# Side-chain swaps in an antibody Fv against a PIN domain-containing protein

The target is a PIN domain-containing protein from Sulfolobaceae: MIVDTGVLIEYINEAGKYHEKVRKLIESSTSLFVTPITLSEVLYVSYRVYREAGLNDANDYAKEFVEWLSSKLKVTEINHEIVIKAGEIKKKYGIALPDCYVIATADYLKDKALFKKEKEIIQAPDRIRKELGDIITFIDEI

The starting Fv, numbered sequentially along its heavy (H:) and light (L:) chains, is: VH: EVQLVESGGGLVQPGGSLRLSCAASGFPLSDHPMSWVRQAPGKGLEWVSVIYSRGITVYADSVKGRFTISRHNSKNTLYLQMNSLRAEDTAVYYCARMDYDDRVWGQGTTVTVSS VL: DIVMTQSPSFLSASVGDRVTITCRASQGDEDYYVAWYQQKPGKAPKLLIYATDDLDSGVPSRFSGSGSGTEFTLTISSLQPEDFATYYCQQLGILRYGTFGQGTKLEIK

The predicted pose of the binder on its target:
């Protein structure tokens, strides 16, 4: 499975509903993949979370988390086919570009794109489900 | 059976120090976010500090720089080191496990800061 | 950082009354939620509601929670004698054990 930022942030959300499921997924021998774009987004989002929690050195904590994720997950490569597909998904559905890369990478690898909640892929959920349902899955469905 | 038992409360002079302990049983303390919450006599609840399973610590502004939360994983015990104590730190101190859908509380230990 | 303000601070009511307690956060996010607690004198707080509107195990169905963003409500649909206590809200988020509200003391009229 290729995992998005929302799933990965649940690892640090220890009181969160999905924390235990995400912890087991990442810490198990399960083959999880992450795009380089998603890792950059994880850095920014976790930095914001740590800063808002009042931590000194929030950027250092965020870098440490991304480095640890890079050691636990398989970081995907981005090729021309994935670039074109991600752009086509962005054009057709209007979802955030990092999510387009998650979906395009999942399609390329014949695997699933794992998201936390449907609202993280906001525009036209019924259309996305109908046309991308074989590629996209959510944490509640696994 | 899941249980938290606080100890180490007592009478201390202003400017003094005290260390509270919280012995956990029935679960590994290091797998959960663990908090200290206090309640002054006749007052409401005040969150004091939390230590997360990965060791990150967060403090309320009122205690930052004076109090230190820590744990000893092999002893399954949470600690609160309180330095530079003030009269307004007088309270019952609770240790708590605060998960998404569950709370476990200790019975509390009383700290009195008085001349 | 986040301030939780409860209203009212004090409430006098009779058995059978419908009671509403409001909690307002100084800032909110879609990933924040509120827990509600009941506390009786000399006792540790008891969890009533987690995740804004989910009842804790064994809590009577007369208790309900609602709200989003910065405003949250605890409702007791038909007050019982054992419900006379102090009630607290607490905002929770990612890496944030938020502050408690100042409390609402519910007394018999």
């Amino acid at each position: 499975m290729i995992v998005d930022t929302g799933v990965l942030i649940e690892y640090i959300n220890e009181a969160g509903k999905y924390h235990e499921k995400v912890r087991k997924l990442i810490e198990s021998s399960t083959s999880l993949f992450v795009t380089p774009i998603t890792l950059s987004e994880v850095l920014y989002v976790s930095y914001r979370v740590y800063r808002e929690a009042g931590l000194n050195d929030a950027n250092d904590y965020a870098k440490e988390f991304v480095e640890w994720l890079s050691s636990k997950l398989k970081v995907t490569e981005i090729n021309h086919e994935i670039v074109i597909k991600a752009g086509e998904i962005k054009k057709k559905y209007g979802i955030a570009l990092p999510d387009c890369y998650v979906i395009a990478t999942a399609d390329y690898l014949k695997d699933k794109a794992l998201f936390k909640k449907e609202k993280e892929i906001i525009q036209a959920p019924d259309r996305i489900r109908k046309e991308l349902g074989d590629i996209i899955t959510f944490i509640d469905e696994i | 059976e899941v249980q938290l038992v606080e100890s180490g409360g007592g009478l201390v002079q202003p400017g003094g120090s005290l260390r509270l302990s919280c012995a956990a049983s029935g679960f590994p303390l290091s797998d959960h976010p663990m908090s200290w919450v206090r309640q002054a006599p006749g007052k409401g609840l005040e969150w004091v500090s939390v230590i997360y399973s990965r060791g990150i610590t967060v403090y309320a502004d009122s205690v930052k720089g004076r109090f230190t939360i820590s744990r000893h994983n092999s002893k399954n015990t949470l600690y609160l080191q309180m330095n530079s104590l003030r009269a307004e730190d007088t309270a019952v101190y609770y240790c708590a496990r605060m998960d998404y859908d569950d709370r476990v509380w200790g019975q509390g230990t009383t700290v009195t800061v008085s001349s | 950082d986040i301030v939780m303000t409860q209203s009212p601070s004090f409430l006098s009511a009779s058995v059978g009354d419908r009671v509403t307690i409001t909690c307002r956060a100084s800032q909110g996010d879609e990933d924040y939620y509120v827990a509600w607690y009941q506390q009786k004198p000399g006792k540790a707080p008891k969890l009533l509601i987690y995740a804004t509107d989910d009842l804790d195990s064994g809590v009577p169905s007369r208790f309900s929670g609602s709200g989003s963003g910065t405003e949250f409500t605890l409702t007791i649909s038909s007050l019982q004698p054992e419900d006379f206590a102090t009630y607290y809200c607490q905002q929770l988020g990612i890496l944030r054990y938020g502050t408690f509200g100042q409390g609402t003391k519910l007394e018999i009229k």

Every structure and outcome here is computed, so statements about binding are predictions, not measurements.

## Round 1: H:S53H and L:E30D

With H:S53H and L:E30D, the design ranks about the same as the start, which remains the working design. In CDR-H2, H:Ser53 hydrogen-bonds to target Glu14. Histidine keeps the backbone bond and reaches further, bonding to His19 and touching Arg23. In CDR-L1, the shorter aspartate loses the salt bridge from L:Glu30 to target Lys119. Gain and loss may cancel, or neither may matter much.

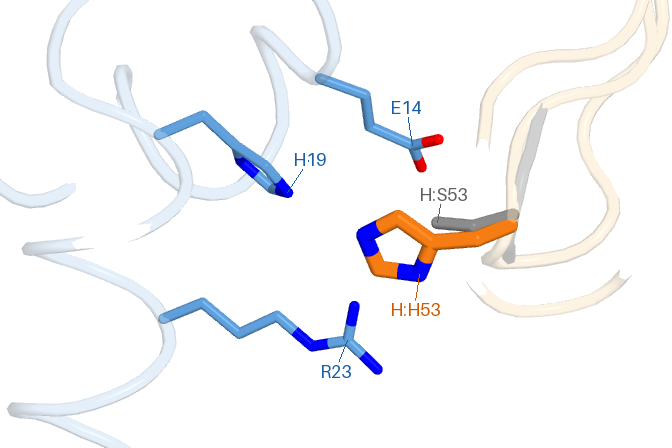
H:S53H beside Glu14, His19 and Arg23, with the old side chain gray, the new one orange and target residues blue. Each close-up shows one of several predicted models, with close polar atoms joined by dashes; a bond that most other predictions lack is treated as absent in the text.

## Round 2: H:Y100R and L:Y33D

Pairing H:Y100R with L:Y33D ranks worse. H:Tyr100, in CDR-H3, lies against the target loop of Ala15, Gly16 and Lys17; arginine gives up Ala15 and brings positive charge near the lysine. L:Tyr33 only grazes Ala15, and aspartate there makes no lasting contact. Both swaps remove a ring from beside this loop, and either could be responsible.

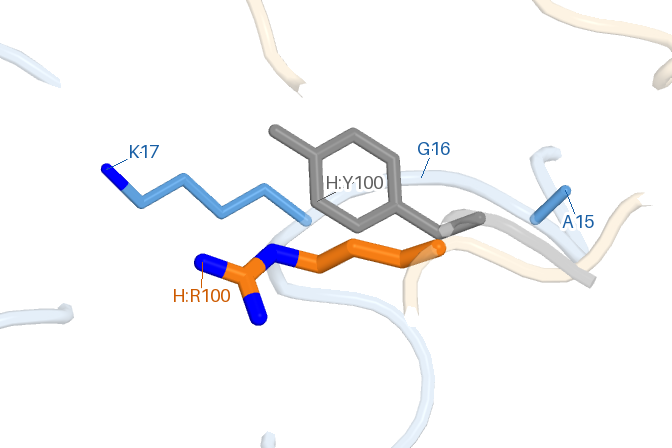
H:Y100R with target Ala15, Gly16 and Lys17.

## Round 3: H:Y52H and L:E30Y

H:Y52H and L:E30Y leave the ranking essentially unchanged. Histidine rests against Glu14, as H:Tyr52 does, and adds a hydrogen bond. L:Tyr30 exchanges the Lys119 salt bridge for packing on helical Val45, Arg48 and Val49. Elsewhere, H:Val58 meets Ala53 and H:Lys64 bonds to the Gly54 backbone, but L:Asp31 approaches the like-charged Glu120. The rearrangement brings no net benefit.

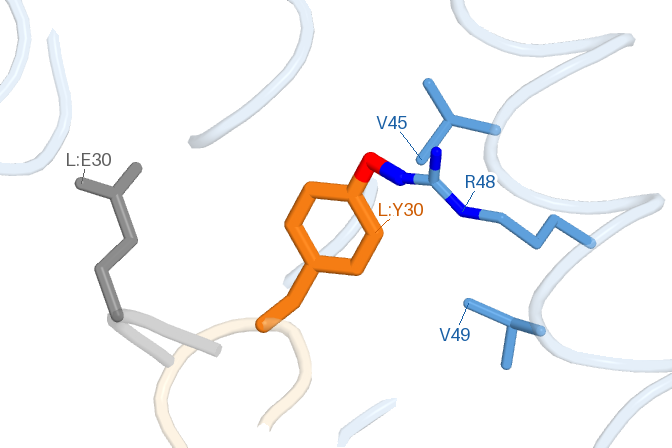
L:E30Y near target Val45, Arg48 and Val49, with the old binder laid onto the new pose.

## Round 4: H:S53G and H:Y100L

The combination of H:S53G and H:Y100L ranks far worse. No reliable complex is predicted, so only the old contacts offer clues. Glycine removes the serine hydroxyl beside Glu14 and can loosen the backbone, while leucine lacks the flat face that tyrosine presents to Ala15, Gly16 and Lys17. Disturbing two holds on the same loop may be too much.

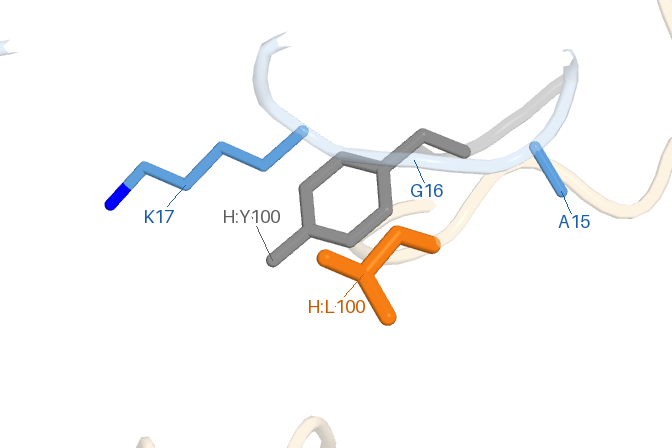
H:Y100L with target Ala15, Gly16 and Lys17.

## Round 5: H:Y100F and L:E30L

A design carrying H:Y100F and L:E30L ranks level with the working design. Phenylalanine preserves the packing on Ala15, Gly16 and Lys17, suggesting that the ring matters more than the hydroxyl. L:Leu30 cannot pair with Lys119 and finds no other steady partner. That salt bridge again appears dispensable.

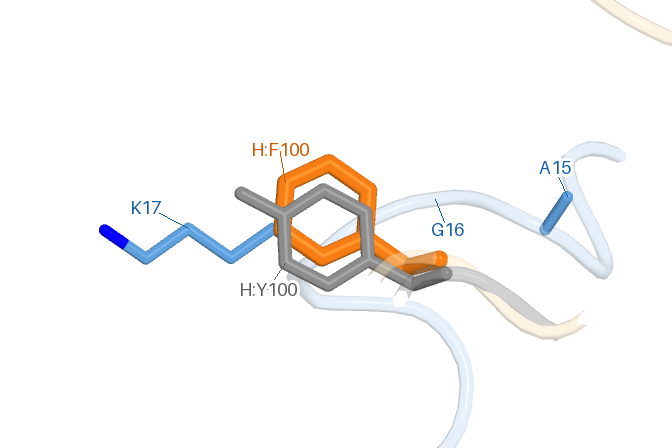
H:Y100F with target Ala15, Gly16 and Lys17.

## Round 6: L:Y32W and L:Y33I

The ranking scarcely moves with L:Y32W and L:Y33I. Neither tyrosine nor tryptophan at L:32 engages the target consistently, and isoleucine at L:33 loses only a glancing contact with Ala15. H:Val58 settles against Ala53. These CDR-L1 positions seem peripheral, although tolerance of isoleucine does not establish tolerance of the charged aspartate in round 2.

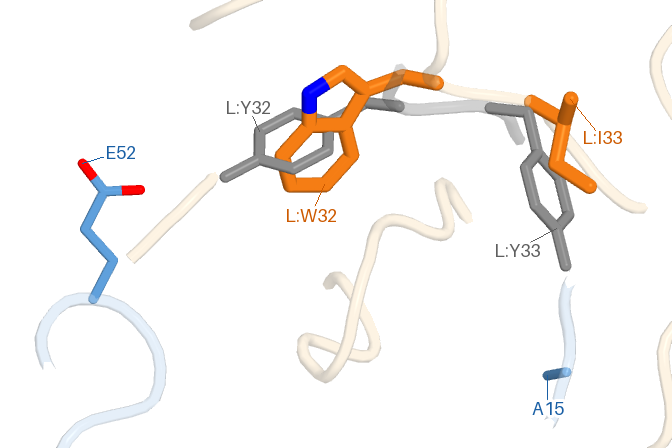
L:Y33I and L:Y32W with target Ala15 and Glu52.

## Round 7: H:P33K and L:R96H

After H:P33K and L:R96H, the design ranks far worse, and its placement on the target is uncertain. H:Pro33, in CDR-H1, normally sits against Glu14, while L:Arg96, in CDR-L3, lies on Glu52 and Ala53. Lysine may be too long for the proline's space despite complementing the glutamate's charge. Histidine, meanwhile, lacks arginine's reach and dependable positive charge.

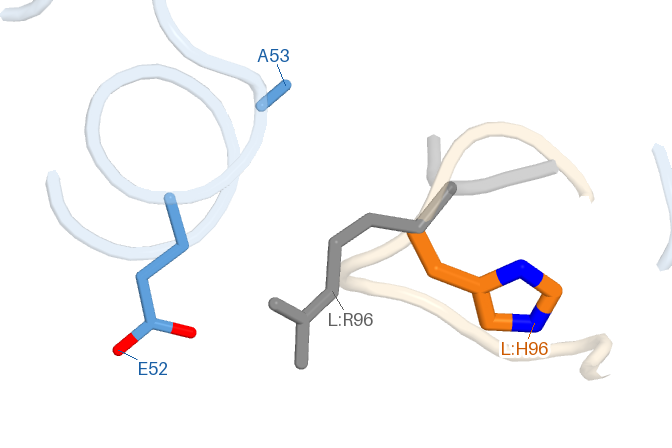
L:R96H with target Glu52 and Ala53.

## Round 8: H:Y52K and H:R54V

H:Y52K together with H:R54V also ranks far worse, with no trustworthy binding mode. The original H:Tyr52 packs against Glu14, and H:Arg54 covers Tyr11 while making a backbone hydrogen bond to Glu14. Short, branched valine may miss Tyr11 or distort CDR-H2, and flexible lysine may be a poor substitute for the ring. As in round 7, a lysine near Glu14 is no guarantee of benefit.

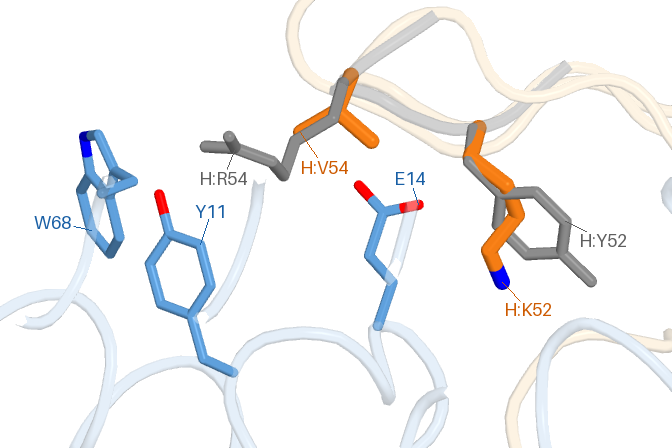
H:R54V and H:Y52K with target Tyr11, Glu14 and Trp68.

## Round 9: H:I56L and H:Y100D

Introducing H:I56L and H:Y100D gives a design that ranks worse. H:Ile56 fits against the hydrophobic cluster of Tyr50, Leu55 and Tyr61, whereas its differently branched isomer touches only Leu55. H:Asp100 keeps the loop contacts and adds a main-chain hydrogen bond with Ala15. However, H:Arg54 leaves Tyr11, L:Arg96 leaves Ala53, and the Lys119 salt bridge breaks. Poorer hydrophobic fit is a plausible cause, though the swaps cannot be separated.

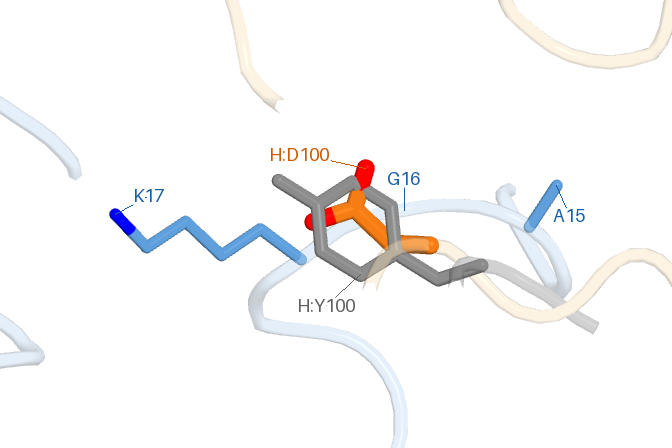
H:Y100D with target Ala15, Gly16 and Lys17.

## Round 10: L:E30G and L:G93P

The light-chain pair L:E30G and L:G93P ranks worse. Glycine forfeits the Lys119 salt bridge, proline loses the faint contact of L:Gly93 with Asn13, and L:Arg96 slips off Ala53. Since earlier designs tolerate losing the bridge, backbone effects seem likelier: glycine could slacken CDR-L1, or proline could force CDR-L3 into a less suitable shape.

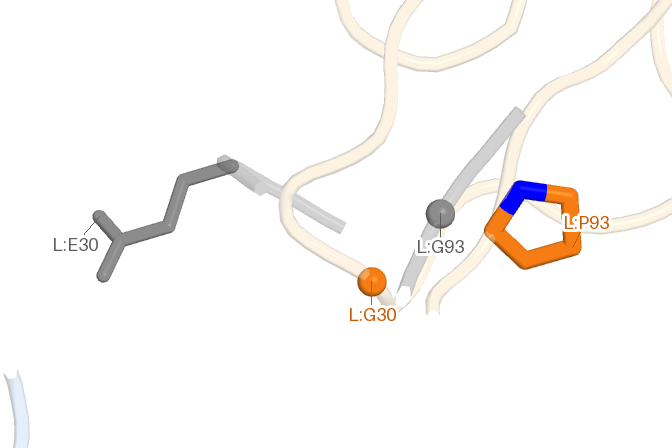
L:E30G and L:G93P, with the old binder laid onto the new pose and no target residue close enough to draw.

## Round 11: H:Y100L and L:I94V

With H:Y100L and L:I94V, the design ranks far worse and cannot be placed with confidence. L:Ile94 spans Asn13 and Val49, a gap that the smaller valine may underfill. The heavy-chain swap again removes the ring from Ala15, Gly16 and Lys17. Both designs containing H:Leu100 fare very poorly, which casts suspicion on it, but each carries another swap.

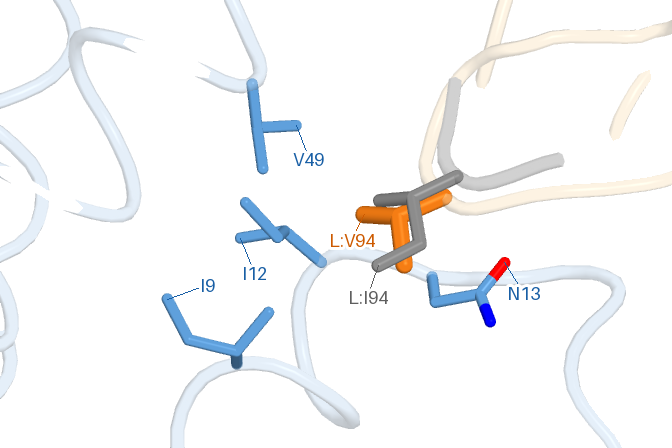
L:I94V with target Ile9, Ile12, Asn13 and Val49.

## Round 12: H:D99P and H:Y100F

The adjacent swaps H:D99P and H:Y100F rank worse. H:Asp99 only brushes Ala15, yet with proline in its place neither H:99 nor H:100 holds steady contact with the target. H:Arg54 also leaves Tyr11, while Lys17 instead meets L:Ala51 and forms a salt bridge with L:Asp54. Phenylalanine packs normally in round 5, so proline probably redirects CDR-H3.

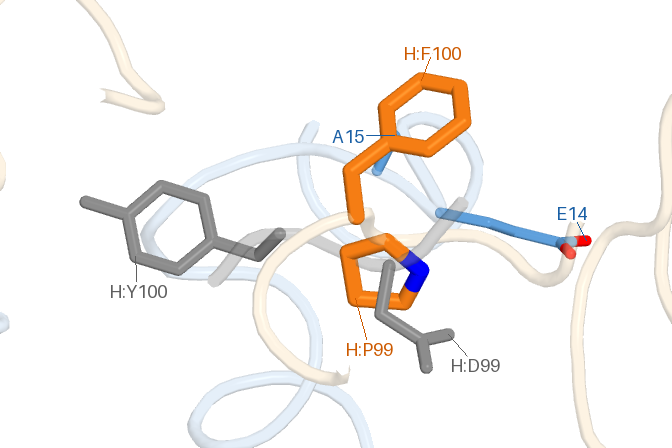
H:Y100F and H:D99P near target Glu14 and Ala15, with the old binder laid onto the new pose.

## Round 13: H:Y100F and L:L95D

Combined with L:L95D, H:Y100F ranks worse than the working design. Phenylalanine stays on Gly16 and Lys17 and makes a main-chain hydrogen bond with Ala15. The larger change is in CDR-L3, where L:Leu95 covers Val49 and Tyr50 but aspartate abandons both and sits beside the negative Glu52. Given round 5, lost hydrophobic packing and charge repulsion are the likely explanation.

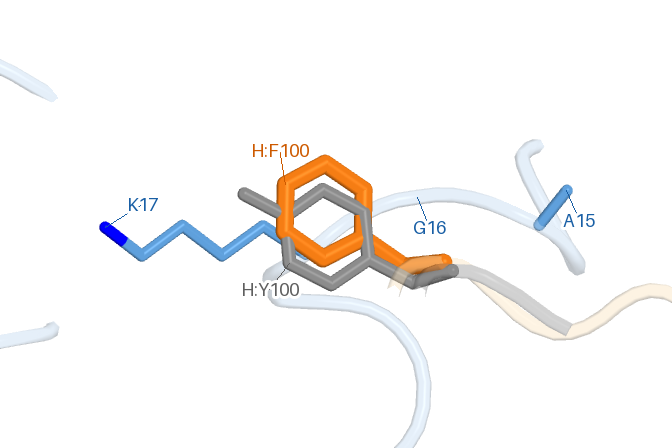
H:Y100F with target Ala15, Gly16 and Lys17.

## Round 14: H:Y52L and H:V58I

H:Y52L with H:V58I ranks better, and both swaps enter the working design. Leucine maintains tyrosine's packing on Glu14, so a ring is not required there. H:Val58 hardly reaches Ala53 and Leu55, whereas the longer isoleucine rests against Ala53. L:Leu95 also gains Ala53 as L:Arg96 loses it, and framework H:Lys64 bonds to the Gly54 backbone.

Closer nonpolar packing around this helix end may help. Yet H:58 and H:64 make similar contacts in round 3 without benefit, so contacts alone do not settle the cause.

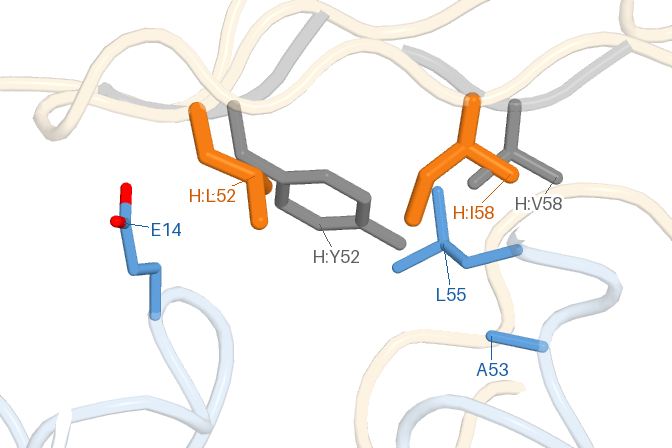
H:V58I and H:Y52L with target Glu14, Ala53 and Leu55.

## Round 15: H:M98Y and L:I94L

Added to this working design, H:M98Y and L:I94L rank better again and are kept. L:Leu94 retains isoleucine's packing on Asn13 and Val49 and gains a backbone hydrogen bond to Asn13, perhaps because its branching allows a closer approach. H:Met98 only skims Ala15, and tyrosine has no steady target contact, so any contribution from it is probably indirect. Neither swap is tested alone.

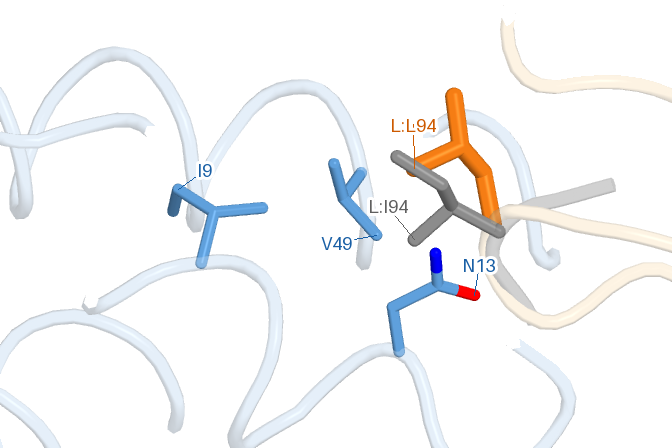
L:I94L with target Ile9, Asn13 and Val49.

## The final design

The best design carries H:Y52L, H:V58I, H:M98Y and L:I94L. It ranks far better than the start and has a confidently predicted interface.

Its sequence is: VH: EVQLVESGGGLVQPGGSLRLSCAASGFPLSDHPMSWVRQAPGKGLEWVSVILSRGITIYADSVKGRFTISRHNSKNTLYLQMNSLRAEDTAVYYCARYDYDDRVWGQGTTVTVSS VL: DIVMTQSPSFLSASVGDRVTITCRASQGDEDYYVAWYQQKPGKAPKLLIYATDDLDSGVPSRFSGSGSGTEFTLTISSLQPEDFATYYCQQLGLLRYGTFGQGTKLEIK

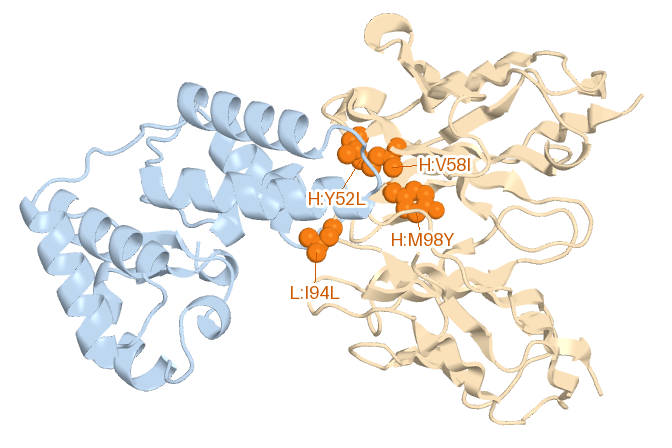
The final complex, with the target pale blue, the binder pale orange and side chains that differ from the start as orange spheres.

## What the predictions favor

The predictions favor a close fit to the target loop from Asn13 to Lys17. H:Pro33 and H:Leu52 pack against Glu14, H:Ser53 hydrogen-bonds to it, and the long H:Arg54 covers nearby Tyr11. An aromatic ring at H:100, whether tyrosine or phenylalanine, suits Gly16 and Lys17. In the final model, L:Tyr33 and L:Tyr97 also bond to the Ala15 backbone.

The other main surface calls for well-shaped aliphatic side chains. H:Ile56 lies on Tyr50, Leu55 and Tyr61, H:Ile58 on Ala53 and Leu55, and L:Leu95 on Val49, Tyr50 and Ala53. L:Leu94 links the two surfaces through Asn13 and Val49.

Peripheral charge appears less decisive. L:Glu30 and L:Asp31 pair with Lys119 and Lys116, but L:30 accepts aspartate, tyrosine or leucine, and the final design ranks well despite H:Asp99 lying near Glu20.

Because the swaps come in pairs, the cautions are inferences. The predictions argue against negative charge at L:95, proline at H:99 or L:93, non-aromatic residues at H:100, lysine at H:33 or H:52, and smaller side chains at H:53, H:54, L:94 or L:96. Even an exchange of isoleucine for leucine deserves care, since it accompanies a better ranking at L:94 and a worse one at H:56.